Designing a minibinder against a bacterial Aha1-like protein

The target was a bacterial Activator of Hsp90 ATPase homologue 1/2-like C-terminal domain-containing protein, with this sequence: MLTATAPEVFAAMSDPIRVAKWWGPAGFTNTIHQFDFRSGGKWLLTMQGPDGKNYPNESRFTRVIANQVFEIEHLNGHHFLLTIELVPKDGGTEVKWRQTFDTAEHYDRIAQFVALANEQNLERLAAEVQHGKNAAHPAIEGSAQEPAPLAAPHVTPWASQAGQP

The starting design was a 76-residue minibinder: MSLEEMQERLRELFREIKRIAEEEGKDVGNTIESSTNPPARGYFNLDSERAEELIREAQELFRRIMEREFGKSSSQ

In silico complex, binder last:
Amino acid sequence: MLTATAPEVFAAMSDPIRVAKWWGPAGFTNTIHQFDFRSGGKWLLTMQGPDGKNYPNESRFTRVIANQVFEIEHLNGHHFLLTIELVPKDGGTEVKWRQTFDTAEHYDRIAQFVALANEQNLERLAAEVQHGKNAAHPAIEGSAQEPAPLAAPHVTPWASQAGQP
Amino acid sequence: MSLEEMQERLRELFREIKRIAEEEGKDVGNTIESSTNPPARGYFNLDSERAEELIREAQELFRRIMEREFGKSSSQ
């Protein structure tokens, strides 16, 4: 259970800059090309593994209900529906993650990898939500400015050199 | 342990975890469920301590498999 409110959790899911930080299994990074965050909107991204290989993803948001539901249909490669539901609980929010494949045969081929990847993805979401809470309620202001990741709009900047000569 | 051996062991663990889920009356057809709140204990919302042990082994194997398949190349 996350020690955050449903709005706080949903804020990590509705901001493509934040989504890019937690989406996927451990070690994967994301470049988001399109994030039309509404029912029927497109979500286009490229995932990159720690090996540097790129995995383009095409999805469509099927249901977006503020503070309650984030639902996508993944369209290329492995077709699936992913529903993330936020349920307020005493002391926080339960995140329910439900992923449905077209057939039992498809499920049987990949479920062992997908289930474990989903657990890592939930852990990354929890970490990003906690980071967002700390930024909203900063405990200590040091030389590290937490807003800098939010002020870096280049989710594709790895092709560009960030240095300013 | 070879990558193929780890993958086969992971399939064996998943089959047993799925069988425990069926014994608990969970719907395991074509859907994978996870939750961050009790009574859920990892994927499939299982309450069995036996399942928790199998899931921990599966998670360790998964980390090793992912490192072998997607990890950064290290210099020799």
């Amino acid at each position: 259970m996350l020690t955050a409110t449903a709005p706080e959790v949903f804020a990590a899911m509705s901001d493509p800059i934040r989504v890019a930080k937690w989406w996927g299994p451990a070690g994967f990074t994301n470049t988001i090309h399109q994030f039309d965050f509404r029912s029927g909107g497109k979500w286009l991204l490229t995932m990159q593994g720690p090996d540097g290989k790129n995995y383009p993803n095409e999805s469509r948001f099927t249901r977006v209900i503020a503070n309650q539901v984030f639902e996508i249909e993944h369209l290329n490669g492995h077709h699936f529906l992913l529903t993330i539901e936020l349920v307020p609980k005493d002391g926080g929010t339960e995140v329910k993650w439900r992923q449905t494949f077209d057939t039992a045969e498809h499920y049987d081929r990949i479920a062992q990898f997908v289930a474990l990847a989903n657990e890592q993805n939930l852990e990354r979401l929890a970490a990003e939500v906690q980071h967002g809470k700390n930024a909203a309620h900063p405990a200590i202001e040091g030389s590290a400015q937490e807003p800098a990741p939010l002020a870096a709009p280049h989710v594709t900047p790895w092709a560009s050199q960030a240095g300013q000569p | 342990m070879s990558l193929e051996e780890m993958q086969e062991r992971l399939r064996e663990l998943f089959r047993e975890i799925k069988r425990i889920a069926e014994e608990e009356g969970k719907d395991v057809g074509n859907t994978i469920e996870s939750s961050t709140n009790p009574p859920a204990r990892g994927y499939f919302n299982l309450d069995s301590e036996r399942a928790e042990e199998l899931i921990r082994e599966a998670q360790e194997l998964f980390r090793r498999i992912m490192e072998r398949e997607f990890g950064k190349s290290s210099s020799q």

The site centred on a target strand, T93 to F101, and the helical stretch from Y107 to L122. The binder's first strand paired with that strand, while its two helices and second strand leaned against the helical stretch. All structures and effects described here came from prediction rather than measurement, and real binding may differ.

The first candidate, F62H/R63E in the binder's second helix, underperformed the starting design in silico. Binder F62 had rested against target F113, L116, A117 and Q120, whereas the more polar histidine kept only F113 and L116, and other binder residues also lost L116. Position 63 made no lasting contact in either form. Poorer coverage of this hydrophobic patch was a plausible cause.

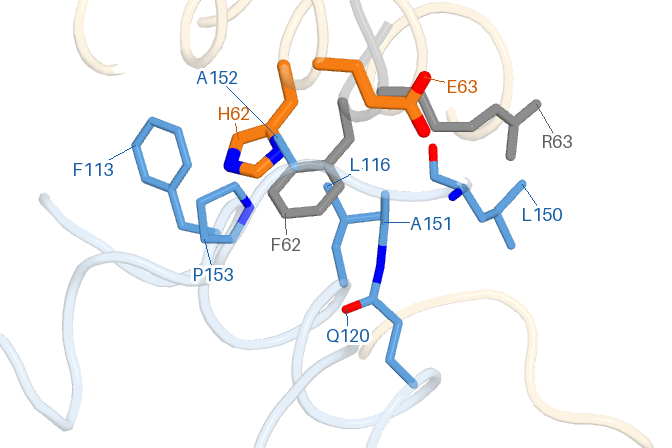
F62H/R63E near target F113, L116 and Q120, with old side chains in gray, new ones in orange and target residues in blue. Dashes in these pictures mark polar contacts in a single prediction; only those that persist from model to model count as bonds in the text.

L10A/F70L, in the first helix and the C-terminal loop, was predicted to diminish binding. Binder L10 had met target Q112, F113 and L116, but alanine only grazed Q112. Binder F70 had touched target F28, P50, D51 and Y55, with a backbone hydrogen bond to D51, and leucine retained just P50. Either loss could have been responsible.

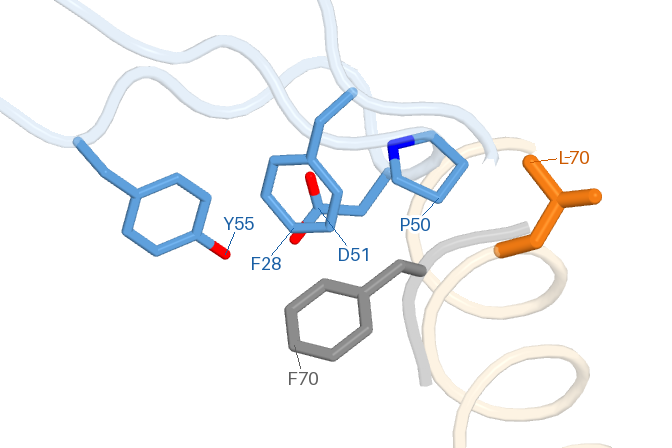
F70L with target F28, P50, D51 and Y55.

V28L/E33D, in the loop before the first strand and the strand itself, made little predicted difference and was not kept. Binder position 28 lost a faint contact with target Y107, and the shorter acid at 33 traded target R98 for E94.

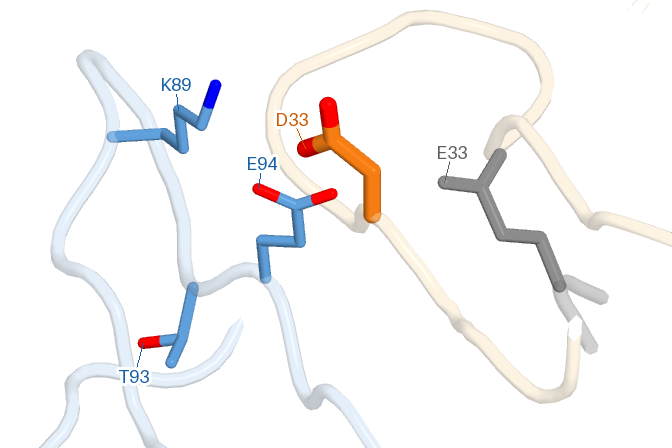
E33D with target K89, T93 and E94, the old binder laid onto the new pose.

With I32T/A58V, in the first strand and second helix, the modelled interface deteriorated. Binder I32 had nestled among target F101, Y107, A111, V114 and A115. Threonine kept the backbone pairing with target Q99 and hydrogen-bonded to Y107, but gave up the rest of that hydrophobic cluster. Binder position 58 still touched target L116.

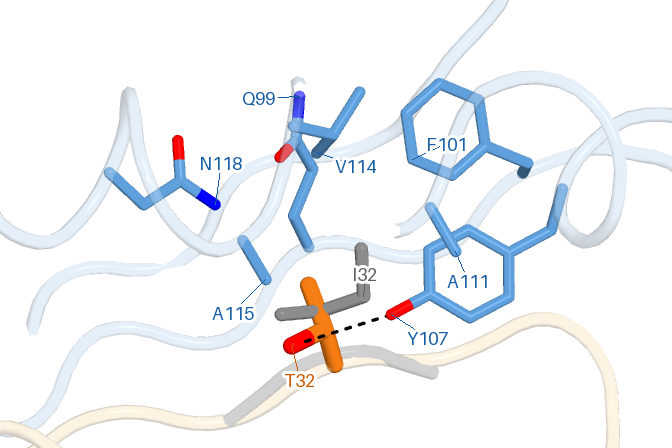
I32T with target Q99, F101, Y107, A111, V114 and A115.

A58V alone also had a negative predicted effect. Valine met target L116 as alanine had, but binder F44 lost target Y107, perhaps because the bulkier, β-branched residue disturbed the helix's fit. The previous result therefore could not be blamed on I32T alone.

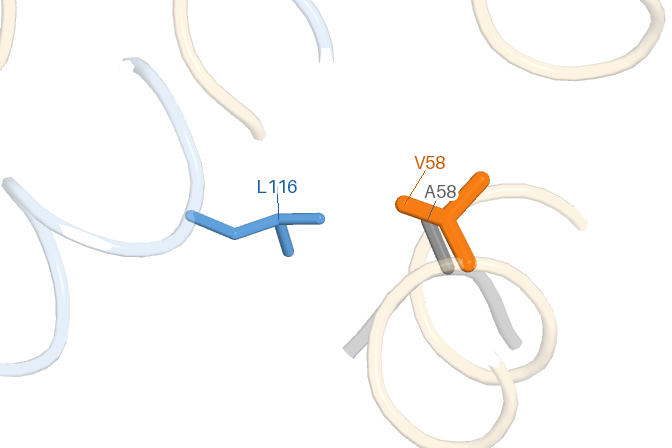
A58V beside target L116.

N30M/E69L, in the first strand and second helix, was predicted to boost binding and became the current lead. Binder M30 kept the backbone pairing with target F101, gave up asparagine's side-chain contacts there and reached A111. Binder E69 had brushed target D51, whereas leucine lay against L116. The whole pose shifted: binder Q7 hydrogen-bonded to target Q112, binder V28 formed a backbone bond with target A104, and binder L10 left target Q112 and L116. Nonpolar side chains probably suited both new settings, though neither substitution could be credited separately.

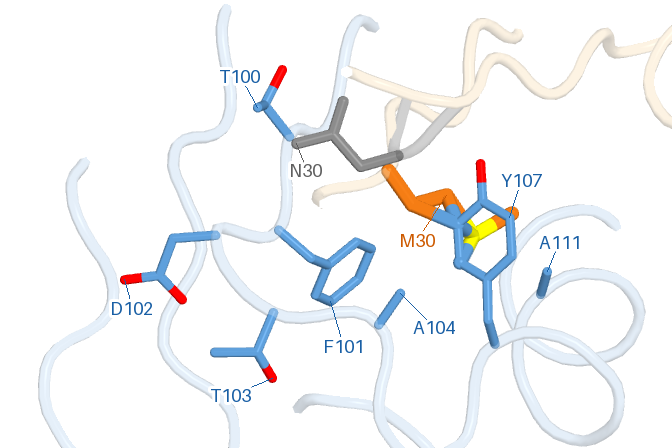
N30M with target F101, A104, Y107 and A111.

L69V, in the second helix, performed about as well as the current lead in silico and was set aside. Valine still reached target L116, although binder M66 lost target A115, so leucine's extra length seemed dispensable.

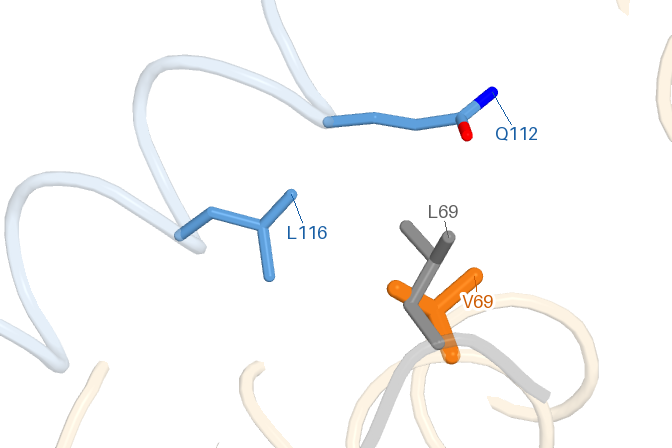
L69V with target Q112 and L116.

For S34V/L69T, in the first strand and second helix, the predicted effect was positive, and this candidate became the current lead. In the shifted pose, binder S34 had offered only backbone pairing with target W97. Valine, which favours strands, preserved that pairing and added side-chain contacts with W97, A115, N118 and E119. Binder T69 only skimmed target L116, while binder M30 moved from target A111 toward F101 and A104. The filled space around 34 was the likelier explanation, but it was not tested alone.

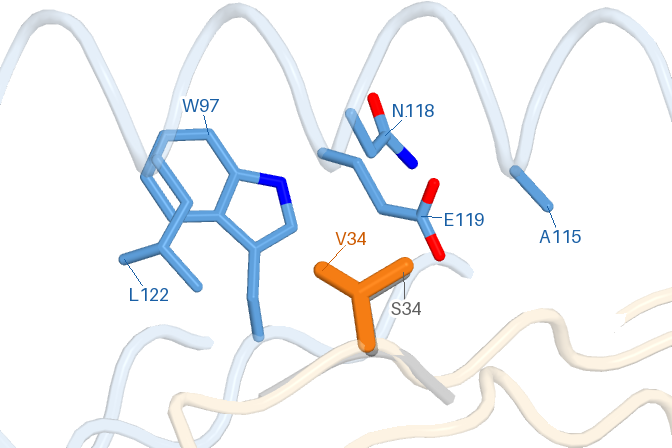
S34V with target W97, A115, N118 and E119.

V28E/F44L, in the loop and second strand, underperformed the current lead severely in silico. Binder V28 had lain against target A104, and binder F44 against target A104 and Y107. The model could not place the candidate reliably, so no new contacts could be read. A charge beside this nonpolar patch or a poorly fitting leucine might each have contributed.

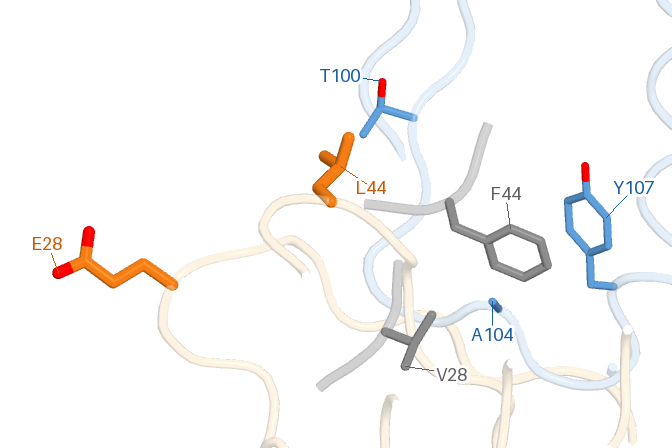
V28E/F44L laid onto the earlier design's pose, with target T100, A104 and Y107.

E33Q/F70L, in the first strand and C-terminal loop, left predicted binding essentially unchanged and was not adopted. Glutamine stayed against target R98, suggesting that the charge at binder position 33 was not essential. Binder F70 by now lay on target E119, and leucine kept that contact while adding L116.

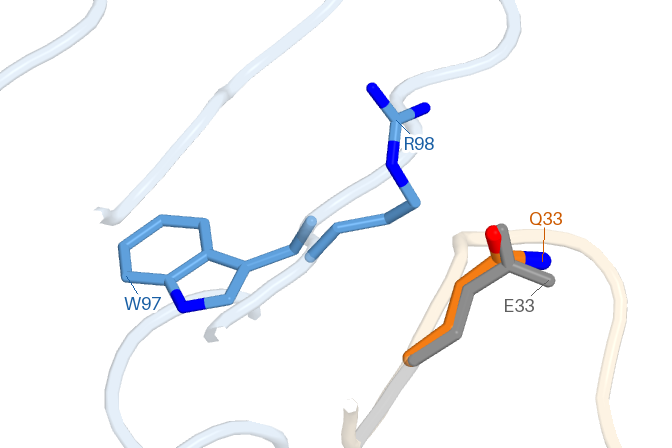
E33Q with target W97 and R98.

The modelled interface deteriorated sharply with M30W/Y43H, one substitution in each strand. Binder M30 had fitted among target F101, A104 and Y107, but tryptophan retained only the backbone bond to F101, perhaps being too bulky and rigid for the space. Histidine lost binder Y43's slight contact with target Y107. Binder L10, V34 and F44 each shed a contact too, suggesting a wider disturbance.

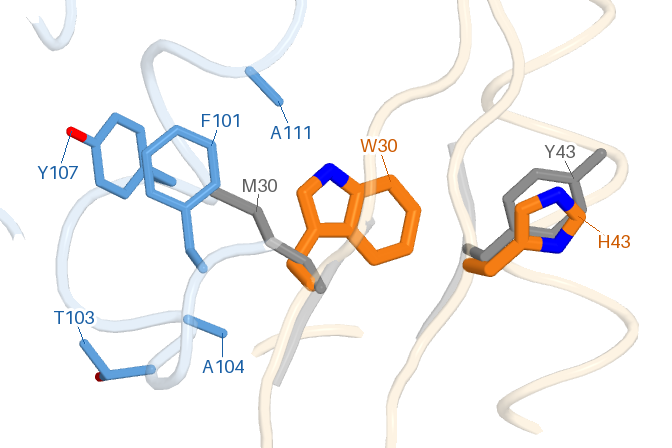
M30W/Y43H with target F101, A104, Y107 and A111.

F44I, in the second strand, outperformed the current lead in silico and replaced it. Isoleucine kept phenylalanine's contact with target Y107 but not with A104, and binder M30 regained target A111. The contacts did not fully explain the gain. Isoleucine's β-branching, which leucine lacks, may have suited the strand and helped its neighbours settle.

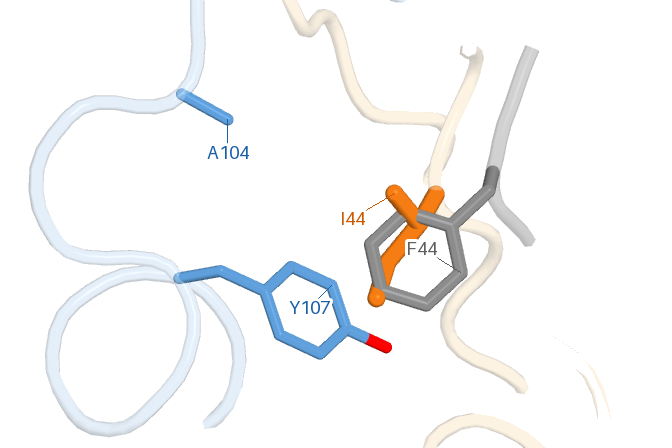
F44I with target A104 and Y107.

Q76Y, at the binder's C-terminus, had a neutral predicted effect and was dropped. Glutamine had made no stable contact, whereas tyrosine reached target L2, E123 and A126. Contacts from a probably mobile tail seemed to be worth little.

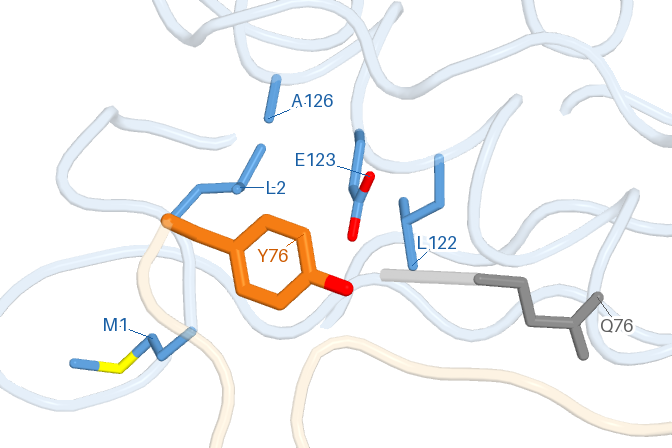
Q76Y with target L2, E123 and A126, the old binder laid onto the new pose.

F62M, in the second helix, was predicted to diminish binding. In this pose binder F62 covered target Y107, A111 and Q112, while methionine scarcely reached A111. Binder L10, F14 and M30 also lost contacts, despite some gains elsewhere. Together with the earlier histidine candidate, this suggested a need for a broad, nonpolar ring.

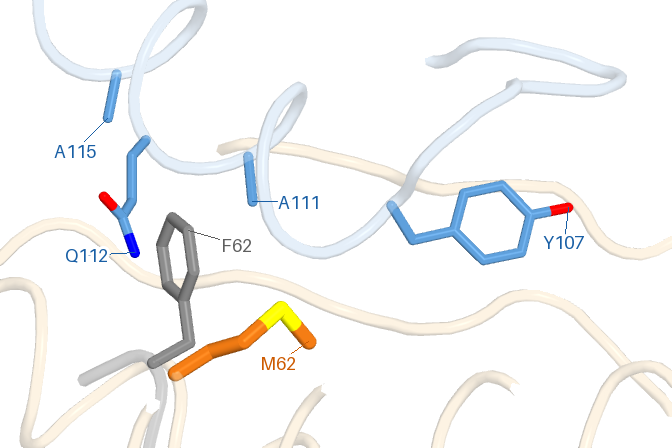
F62M with target Y107, A111, Q112 and A115.

The predicted effect of E33I/Y43I, one substitution in each strand, was strongly negative. Binder E33 had lain along target R98, and binder Y43 had only brushed target Y107. No trustworthy arrangement emerged for the candidate, leaving the cause unresolved.

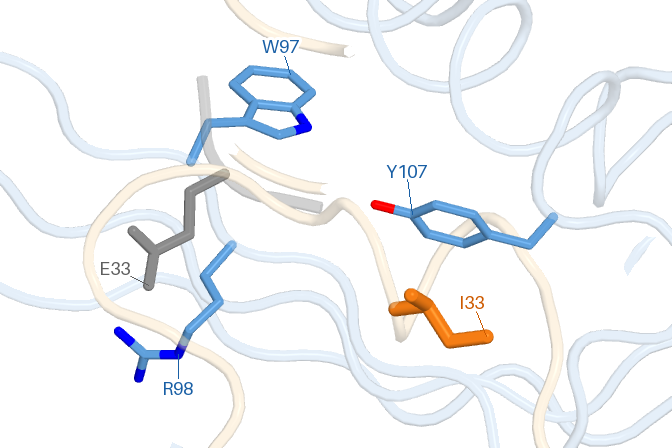
E33I laid onto the earlier design's pose, with target W97, R98 and Y107.

V28L, in the loop before the first strand, roughly matched the current lead in silico and was not retained. Both residues made the same backbone hydrogen bond to target A104, an interaction that needs no particular side chain.

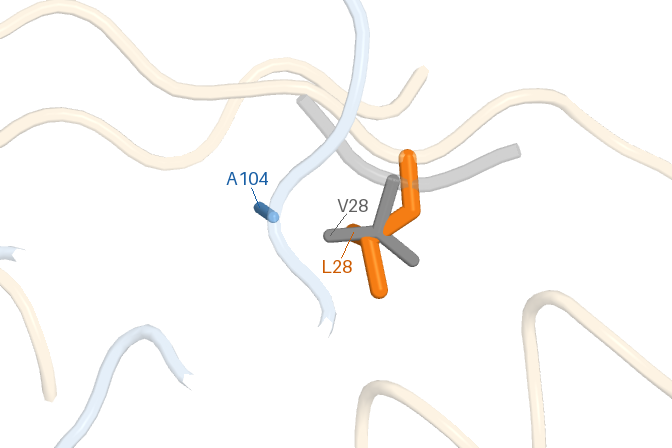
V28L beside target A104.

F14I/Y43A, in the first helix and second strand, was predicted to diminish binding greatly. Binder F14 had spanned target A104, H106 and Y107, but isoleucine reached only Y107. The salt bridge from binder R11 to target D108 also disappeared. Alanine at 43 grazed target Y107 much as tyrosine had. Every candidate replacing binder Y43 had fared far worse, hinting at a role in the binder's own fold, although each carried a second substitution.

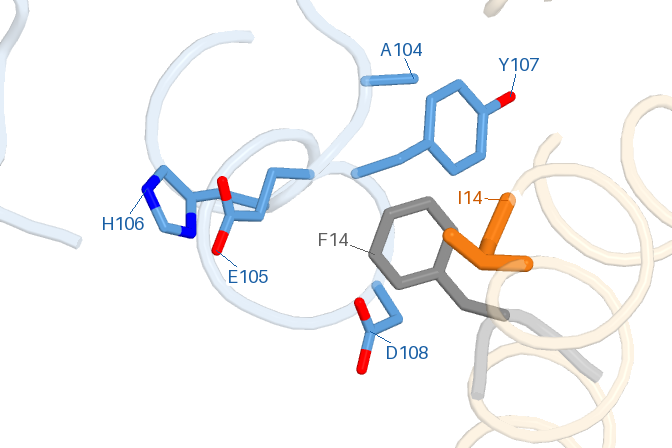
F14I with target A104, H106, Y107 and D108.

E33H/N37L, in the first strand and the following loop, underperformed in silico. Histidine remained against target R98, and leucine turned binder N37's faint contact with target E94 into contacts with M1 and E94. These changes did not account for the decline.

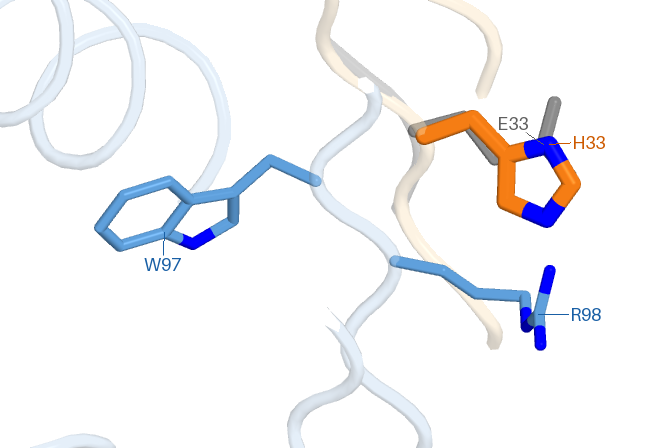
E33H with target W97 and R98.

The best design was therefore the lead established by F44I, carrying N30M/S34V/F44I/E69T relative to the start. It far outperformed the starting design in silico, and its interface was predicted with confidence. Its sequence was: MSLEEMQERLRELFREIKRIAEEEGKDVGMTIEVSTNPPARGYINLDSERAEELIREAQELFRRIMERTFGKSSSQ

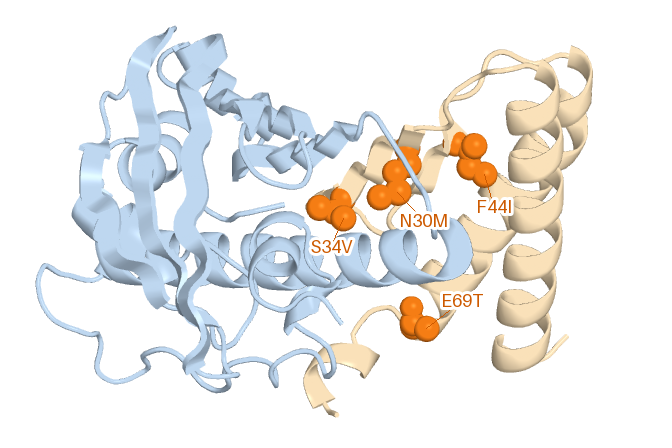
The whole final complex, with the target in pale blue, the binder in pale orange and side chains that differ from the start as orange spheres.

Overall, the predictions favoured a binder strand whose positions 30, 32, 34 and 36 paired through the backbone with target F101, Q99, W97 and V95. They favoured moderately sized nonpolar side chains facing the target helix: methionine at 30, isoleucine at 32 and valine at 34. Around target Y107, the preferred binder residues were isoleucine at 44 and phenylalanine at 62 and probably 14, with L10 alongside and R11 pairing with target D108. Binder positions 28, 33, 69, 70 and 76 tolerated the modest changes seen in neutral candidates, along with a tyrosine at the terminus.

The clearest substitutions to avoid, by these predictions, were valine at binder position 58 and methionine at 62. Paired candidates also cautioned against tryptophan at 30, a polar residue at 32, a charge at 28, smaller side chains at 10 or 14, and any replacement of binder Y43. The modelled interface benefited from a close nonpolar fit beside the paired strands, while extra contacts at its edges brought no evident gain.